The target is a DUF4288 domain-containing protein from Nonomuraea.

Target sequence: MLFADGGSVTATDFLYGVVLVYATTVEGGYATPSFSEDITVVRAASEEAARRMAEALGREAEVEYGNAFGERVAWRFLGVAALQLLQVDDLEVGATLLSQSFDSLERYRDLFEIGELPEG

Starting minibinder: MKVKIIEARGSTFFFFMDDDNKTLYAIDLHPKKDGSSTVTLSDRGEDGEFSSSYYELKNYEEDLKYFKSLIDDDIDEIKKKSKEYVKEKNQ

Folding the sequences together gives this model.
Amino acid sequence: MLFADGGSVTATDFLYGVVLVYATTVEGGYATPSFSEDITVVRAASEEAARRMAEALGREAEVEYGNAFGERVAWRFLGVAALQLLQVDDLEVGATLLSQSFDSLERYRDLFEIGELPEG
Amino acid sequence: MKVKIIEARGSTFFFFMDDDNKTLYAIDLHPKKDGSSTVTLSDRGEDGEFSSSYYELKNYEEDLKYFKSLIDDDIDEIKKKSKEYVKEKNQ
């Protein structure tokens, strides 16, 4: 149920906690990929809108760069692992609340019982 | 310091934040089907990156009750108590 309280911003929006998962690869090397999850917040009027914003955030965070050893590093967005309407309304939108790393996507899924990551 | 309790991907997160809503410390408590827990403790380092430690504990209901009991302590006590608790219970 939406509640509007007119002001300078959209009062009908809600905060959603979103879990974005990435793989980090090092090309031209022997290193196995590492994985990370970022827990962040989006503000949206619906779950569908929140998912689109989360997917956009994940794709915008993709980056490729050269490290100090001349190796090419790539961050690839794998998907939105979870999206949850929050009961709080004072968290900063777009800020990373927590970033956690894993050495195996299989381990990550097992530890947190995560199924397939949906495509955006 | 502020405390935010958020549920996401099946976990209860205890975020311990500064006045600008930057996470200083986090407890990620995840229940498993057999009644045990995965507990992750994450500390924000001087470079702004998190350092996380993972623990598998045996009794989710006990762990939840314990971590909820910490929310009124100051951040240094929360870190000390939570780290001691998981090391003690991890055996």

All structures and effects here come from comparing computed models of the interface, not from measurements.

## Design 1

The starting binder receives E7->D + F15->A + K22->L. Its F15, on strand 2, rests against target L97 and L98, while E7 and K22 only graze target Q84 and E92.

The predicted effect is strongly affinity-reducing, so the starting binder remains the parent sequence. No reliable binding arrangement emerges. Taking a ring away from two leucines is a plausible cause, though the substitutions cannot be separated.

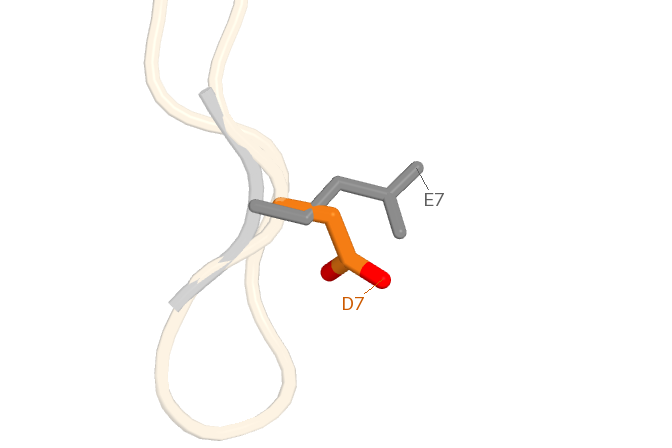
E7->D on the parent's pose, with the old side chain gray and the new one orange; target residues, blue in close-ups, are too distant to appear. These views use one predicted model apiece and draw its polar contacts as dashes; some don't hold up in repeat predictions, and the text doesn't count them.

## Design 2

Next is R9->W + F15->Y + F50->I. The binder's loop residue R9 forms a salt bridge with target E37 and lies against V19, F112 and I114. Both binder phenylalanines contact target L97 and L98, with F50 also reaching S99.

In this variant, predicted recognition of the target is much poorer, and the binder cannot be placed with confidence. Tryptophan cannot supply arginine's charge, and the other changes may disturb the fit around the leucines.

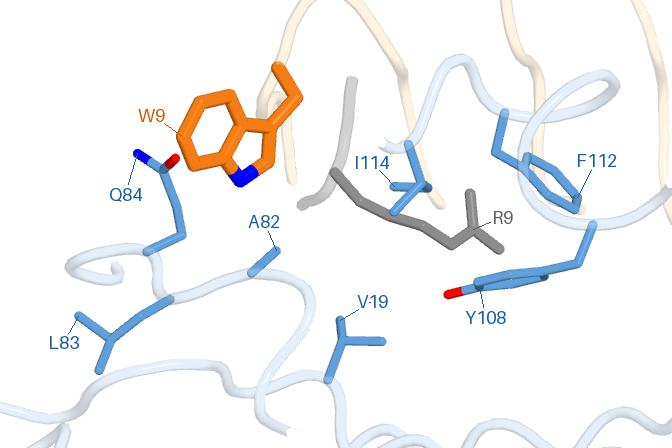
R9->W overlaid on the parent's pose, near target V19, F112 and I114.

## Design 3

In R9->K + K32->F + E56->D, both R9 and E56 start in salt bridges, to target E37 and R107 respectively. Binder K32 only brushes target E113.

The direction for predicted binding is sharply downward, with no dependable complex. Both bridging positions keep their charge, so reach and geometry may matter, although the new phenylalanine could also be responsible.

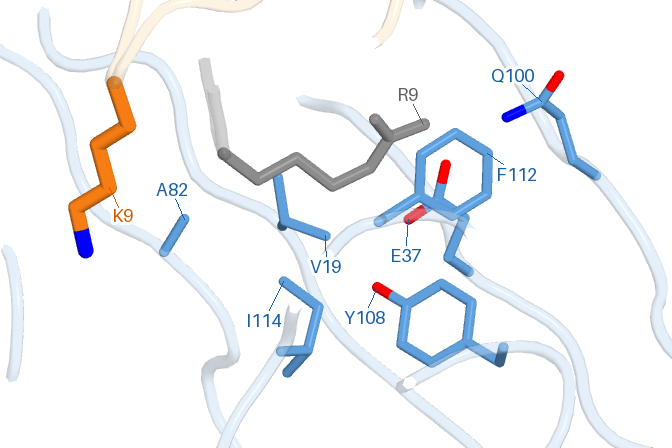
R9->K overlaid on the parent's pose, near target V19, E37 and F112.

## Design 4

This design carries A8->L + H30->F + T38->N. On the binder, A8 in strand 1 hardly reaches target V19, H30 in strand 3 meets target F112, and T38 in strand 4 meets target L111.

With these substitutions, the modelled association seems to improve greatly, and this becomes the parent sequence. L8 now covers target G17 and V19, F30 lies against target F112 and E113, and N38 hydrogen-bonds to the backbone of target L111. Binder E7 also gains a backbone hydrogen bond to target Q84.

Leucine probably fills space beside the glycine that alanine leaves empty, and phenylalanine offers target F112 a less polar partner than histidine. The gain belongs to the three substitutions together.

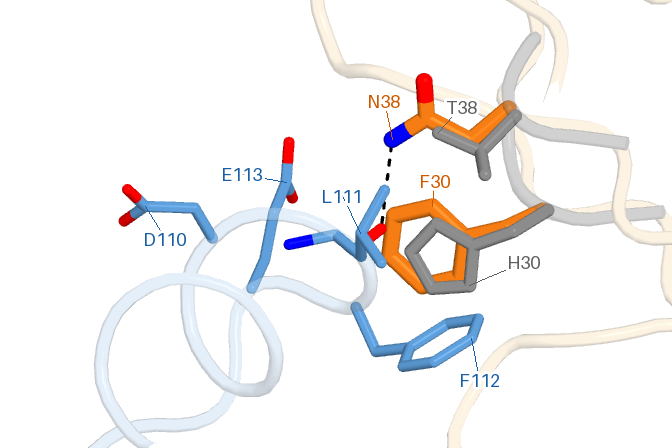
H30->F + T38->N beside target L111, F112 and E113.

## Design 5

The new parent receives E7->L + R9->Y + N21->Y. E7 makes that backbone bond to target Q84, R9 engages target E37, V19 and F112, and N21 skims target D90 and E92.

The call on predicted binding is far worse. There is no trustworthy pose to inspect, but tyrosine cannot form the salt bridge to target E37, which may contribute.

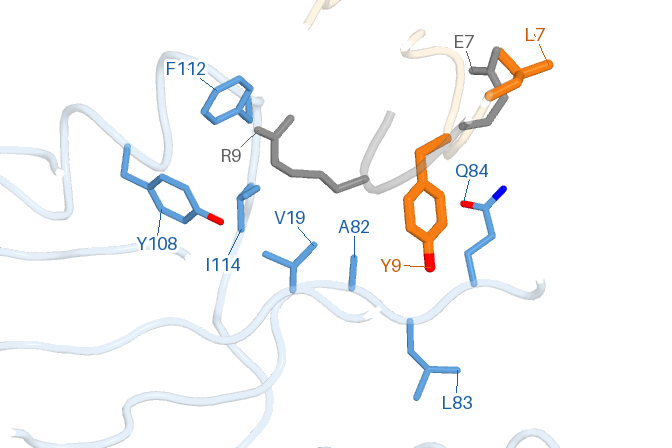
R9->Y + E7->L overlaid on the parent's pose, near target V19, Q84 and F112.

## Design 6

Here the substitutions are L8->A + S52->D + Y54->L. L8 covers target G17 and V19, and S52 grazes target Q100. Y54, on strand 5, hydrogen-bonds to the backbone of target S101 and contacts F102 and L111.

The set is predicted to be strongly affinity-reducing, and the binder's placement becomes uncertain. Shrinking L8 while removing the ring and hydroxyl of Y54 probably weakens two separate patches at once.

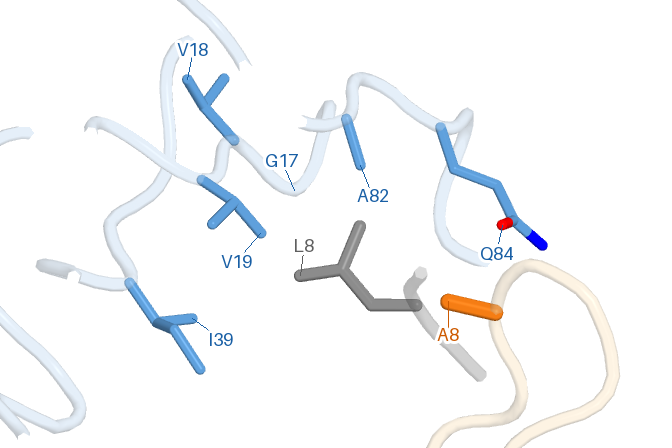
L8->A overlaid on the parent's pose, near target G17 and V19.

## Design 7

R9->L + D28->V + K33->H alters two binder neighbors of target E37: its salt-bridge partner R9, and the similarly negative D28, which also contacts target F112. K33 lightly touches target E113.

Computed recognition is far poorer in this variant, which has no convincing docked position. Any relief from removing the acid seems outweighed, perhaps by the loss of the arginine.

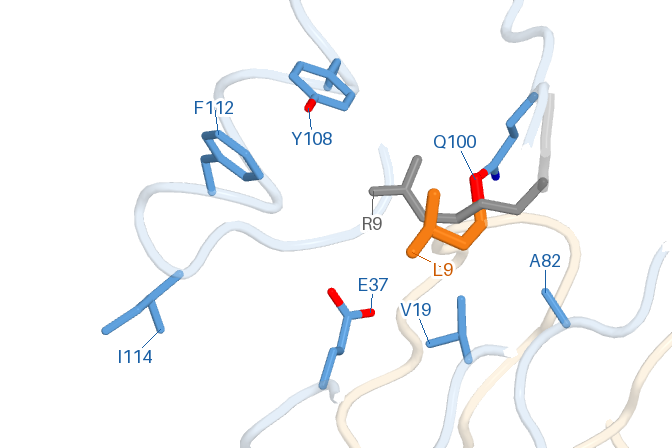
R9->L among target V19, E37 and F112.

## Design 8

I5->L + I6->L + M17->V exchanges hydrophobic residues on binder strands 1 and 2. I5 grazes target V88, I6 rests on target L86, and M17 rests on target L91.

Predicted binding moves downward, and the parent sequence stays. L5 remains marginal and L6 touches both target L86 and L91, but V17 has no consistent contact. Valine may be too short to replace methionine, with the added reach of L6 failing to compensate.

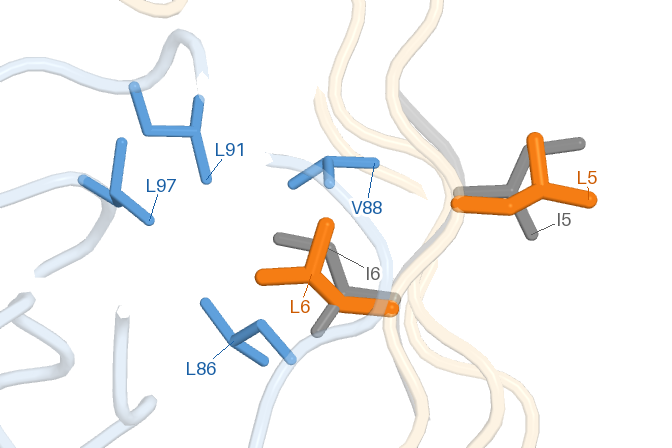
I6->L + I5->L near target L86, V88 and L91.

## Design 9

I6->L returns in I6->L + R9->L + F30->H. In the parent, I6 contacts target L86, R9 engages target E37, V19 and F112, and F30 meets target F112 and E113.

The modelled association seems to deteriorate greatly. L6 keeps target L86, and binder L8 picks up target Q84. L9 lies against target V19, A81 and A82 but gives up E37 and F112, while H30 merely brushes target L111. The new hydrophobic contacts apparently cannot replace the salt bridge and the hold on target F112.

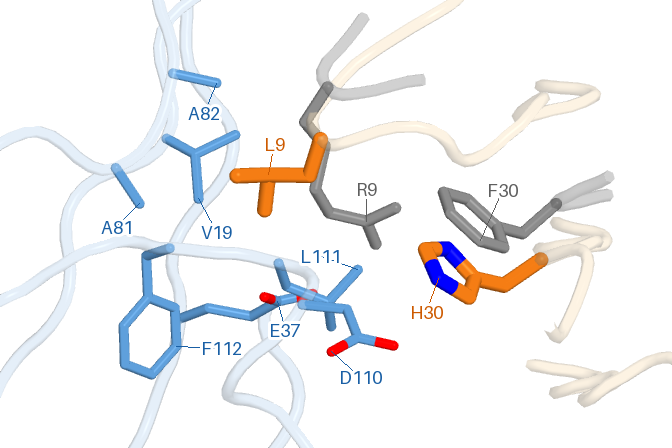
R9->L + F30->H with target V19, E37, A82, L111 and F112.

## Design 10

Now consider M17->L + D28->E + K83->E. M17 contacts target L91, and D28 touches target F112 near the like charge of E37. K83, on binder helix 2, has no lasting target contact.

The call on predicted binding is better, and all three substitutions enter the parent sequence. E28 hydrogen-bonds to target Q100 while staying near E37, L17 only skims target L91 and L97, and E83 remains unengaged. Binder K2 takes over the salt bridge to target D90 from K4, which now leans on D90 and bonds to the backbone of target D89. Binder E7 loses its bond to target Q84, and F30 its contact with target E113.

Glutamate's extra length plausibly brings target Q100 within reach, but the rearranged lysines could matter too.

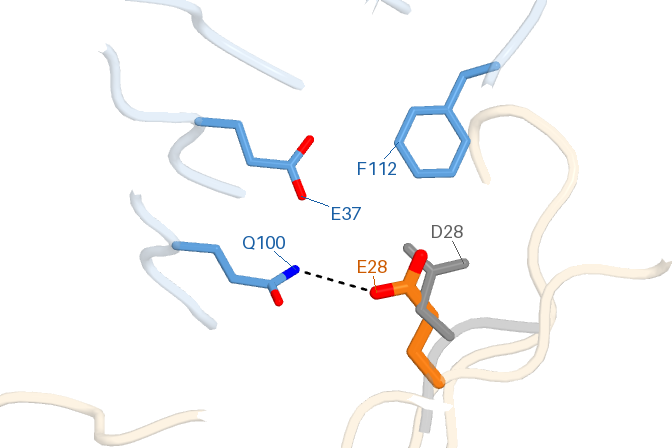
D28->E with target E37, Q100 and F112.

## Design 11

This parent receives L8->A + E28->T + N38->F. L8 covers target G17 and V19, E28 bonds to target Q100, and N38 by now only grazes target L111.

The computed effect is affinity-reducing. A8 and T28 make only glancing contacts, although F38 settles against target L111 and F112. Binder K4 reclaims the target D90 salt bridge from K2 and loses its D89 bond, while binder Y54 regains its bond to the target S101 backbone. Shortening positions 8 and 28 probably costs more than the new ring returns.

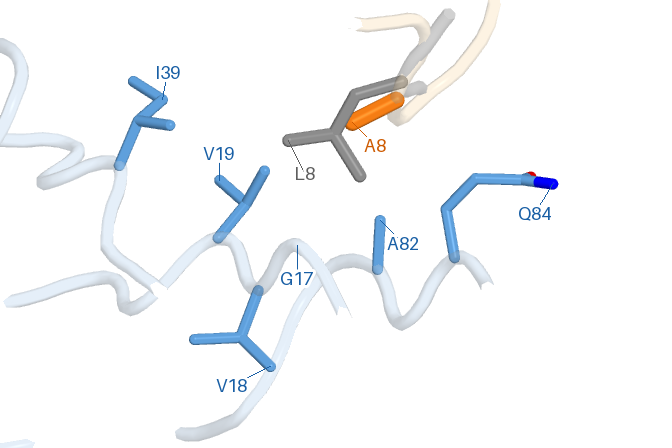
L8->A near target G17, V19 and Q84.

## Design 12

In R9->H + D20->E + F30->I, R9 starts with its salt bridge to target E37, D20 is at the fringe of target E92, and F30 lies against target L111 and F112.

Predicted recognition of the target is much poorer. None of the new residues holds a consistent contact. Histidine is shorter than arginine and mostly neutral, and isoleucine lacks an aromatic face, so the region around target F112 probably loses two supports.

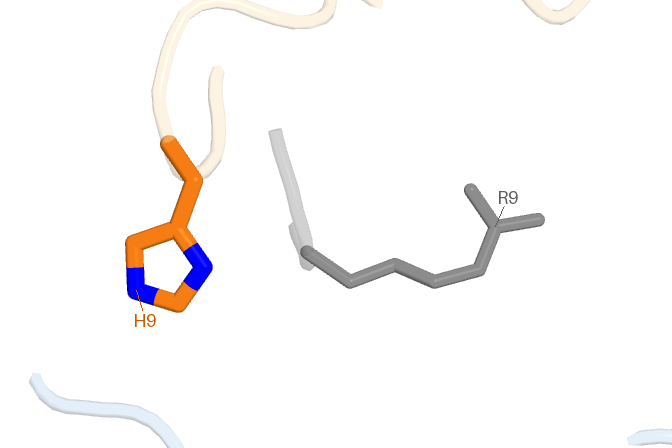
R9->H with the parent overlaid on the new pose and no target residue near enough to draw.

## Design 13

K2->T + D20->A + T40->E replaces the lysine paired with target D90, plus two binder residues that scarcely reach target E92 and Q100, respectively.

The direction for computed binding is steeply downward, without a credible complex. The lost salt bridge may matter, and E40 might crowd negative charge near binder E28 and target E37, but the parent's contacts do not clearly explain so large a drop.

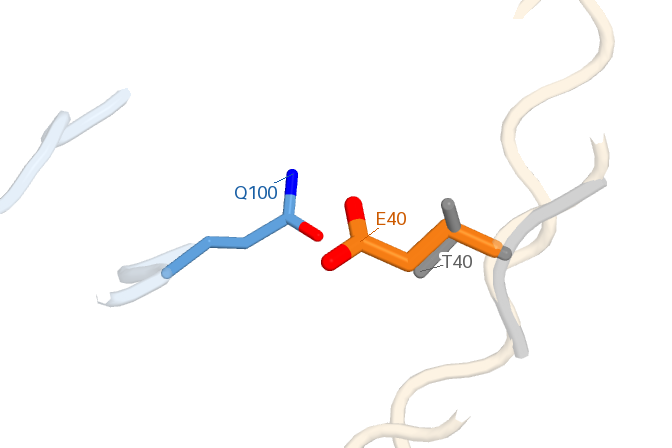
T40->E overlaid on the parent's pose, beside target Q100.

## Design 14

The next combination is K4->P + R9->H + F30->N. K4 bonds to the backbone of target D89 and lies along D90 and L91. R9 and F30 both contact target F112, with R9 also bridging to E37.

The predicted association seems to deteriorate severely, leaving the pose unresolved. Proline may distort binder strand 1, while the other substitutions remove a charge and a hydrophobic ring.

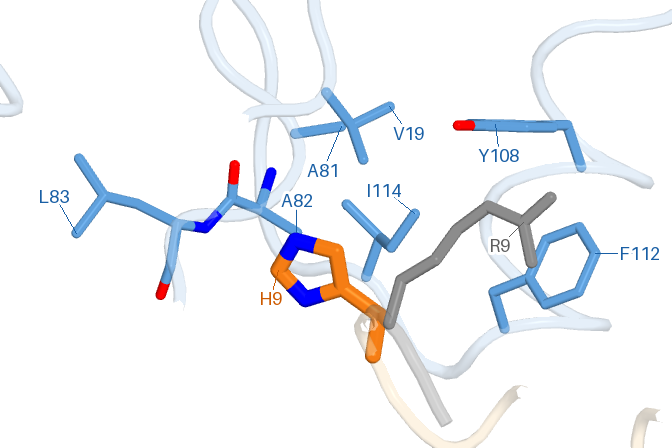
R9->H overlaid on the parent's pose, near target V19, A82 and F112.

## Design 15

R9->E + F13->S + F15->W changes the partner of target E37 and two rings on binder strand 2. Both rings contact target I39 and L98, and F15 also reaches L97.

The call on predicted affinity is far worse, and no arrangement is modelled reliably. Glutamate would likely repel target E37, serine would leave hydrophobic surface uncovered, and tryptophan may be too bulky.

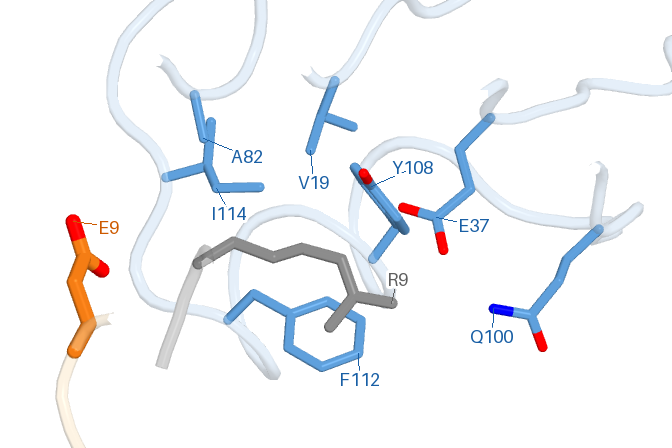
R9->E overlaid on the parent's pose, near target V19, E37 and F112.

## Design 16

All three positions in R9->Y + S11->G + F30->W border target F112. R9 and F30 press against it, whereas S11 is only just in range.

Modelled recognition is far poorer in this variant, with no well-defined complex. Larger rings may not fit here, tyrosine forfeits the salt bridge, and glycine could loosen binder strand 2.

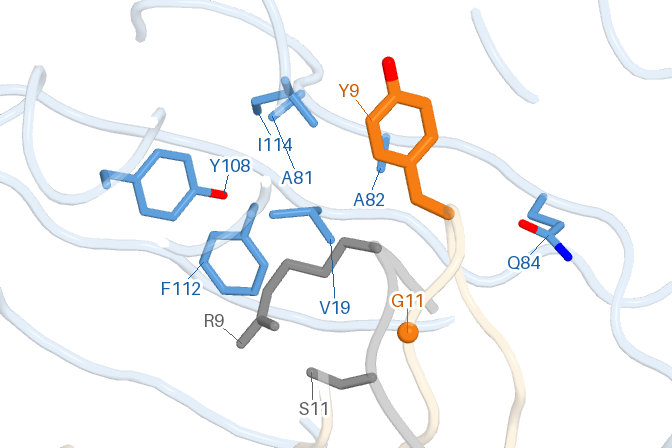
R9->Y + S11->G near target V19, Y108 and F112.

## Design 17

This design is L8->Q + F30->V + K33->E. In the parent, L8 covers target G17 and V19, F30 meets target L111 and F112, and K33 forms a salt bridge with target E113.

Expected binding heads sharply downward. The binder adopts another pose, where Q8 grazes target D38 and W75 and neither V30 nor E33 stays in contact. Reduced hydrophobic contact and a reversed charge probably make the original site less attractive.

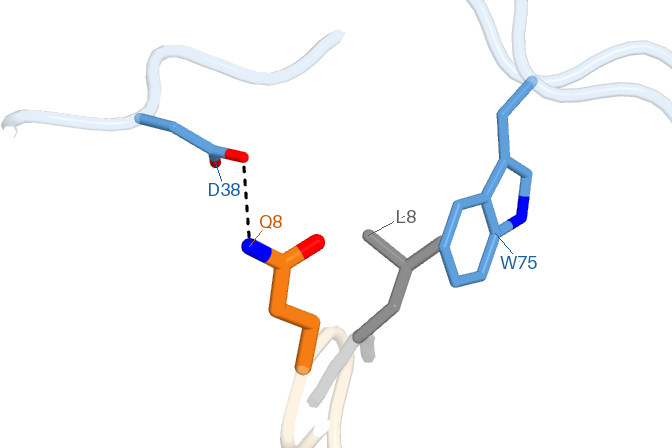
L8->Q with the parent overlaid on the new pose, near target D38 and W75.

## Design 18

L8->K + R44->E + Y54->R replaces the leucine over target G17 and V19. R44 only brushes target T96, and Y54 in this parent skims target Q100 and S101.

The computed association seems to deteriorate greatly, and the pose again changes. K8 contacts target Y22 and W75, hydrogen-bonds to S36 and pairs with D38. E44 pairs with target R72, and R54 grazes target A68 and F69. Lysine probably suits the original nonpolar patch poorly, and new contacts elsewhere need not make a better interface.

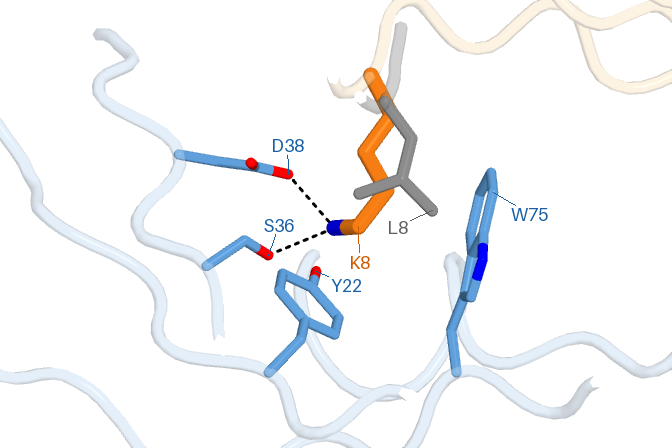
L8->K with the parent overlaid on the new pose, near target Y22, S36, D38 and W75.

## What the predictions favor

The best sequence overall is design 10, predicted to bind far better than the start. It carries A8->L + M17->L + D28->E + H30->F + T38->N + K83->E.

Final sequence: MKVKIIELRGSTFFFFLDDDNKTLYAIELFPKKDGSSNVTLSDRGEDGEFSSSYYELKNYEEDLKYFKSLIDDDIDEIKKKSEEYVKEKNQ

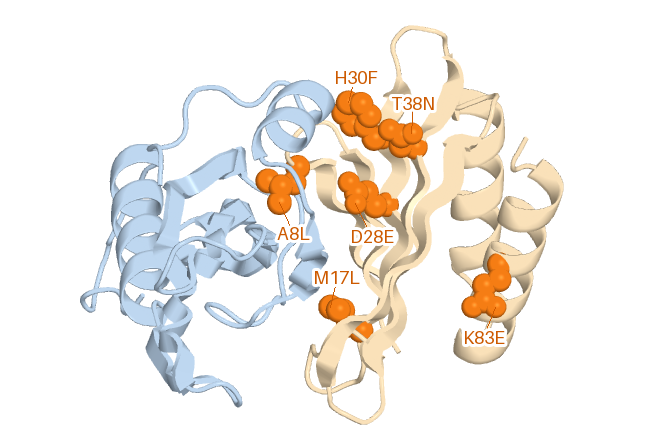
The final complex, with the target pale blue, the binder pale orange and side chains that differ from the start as orange spheres.

Because substitutions always come in groups, preferences at single positions are inferences. The predictions favor a binder sheet that covers the target's hydrophobic patches: leucine at 8 over target G17 and V19, phenylalanine at 30 against target L111 and F112, and phenylalanines at 13, 15 and 50 around target L98 and its neighbors.

Among polar residues, they favor arginine at binder position 9, which pairs with target E37 while lying against V19 and F112. Every design replacing it, even with lysine, fares far worse. The favored model also has glutamate at 28 reaching target Q100, lysine at 4 bonding to the target D89 backbone, and lysines at 2, 22 and 33 meeting target D90, E92 and E113.

The predictions argue against small or polar residues at binder position 8, against exchanging the phenylalanines at 15 and 30 for either smaller or larger side chains, and against removing or reversing the positive charges that face the target's acidic residues.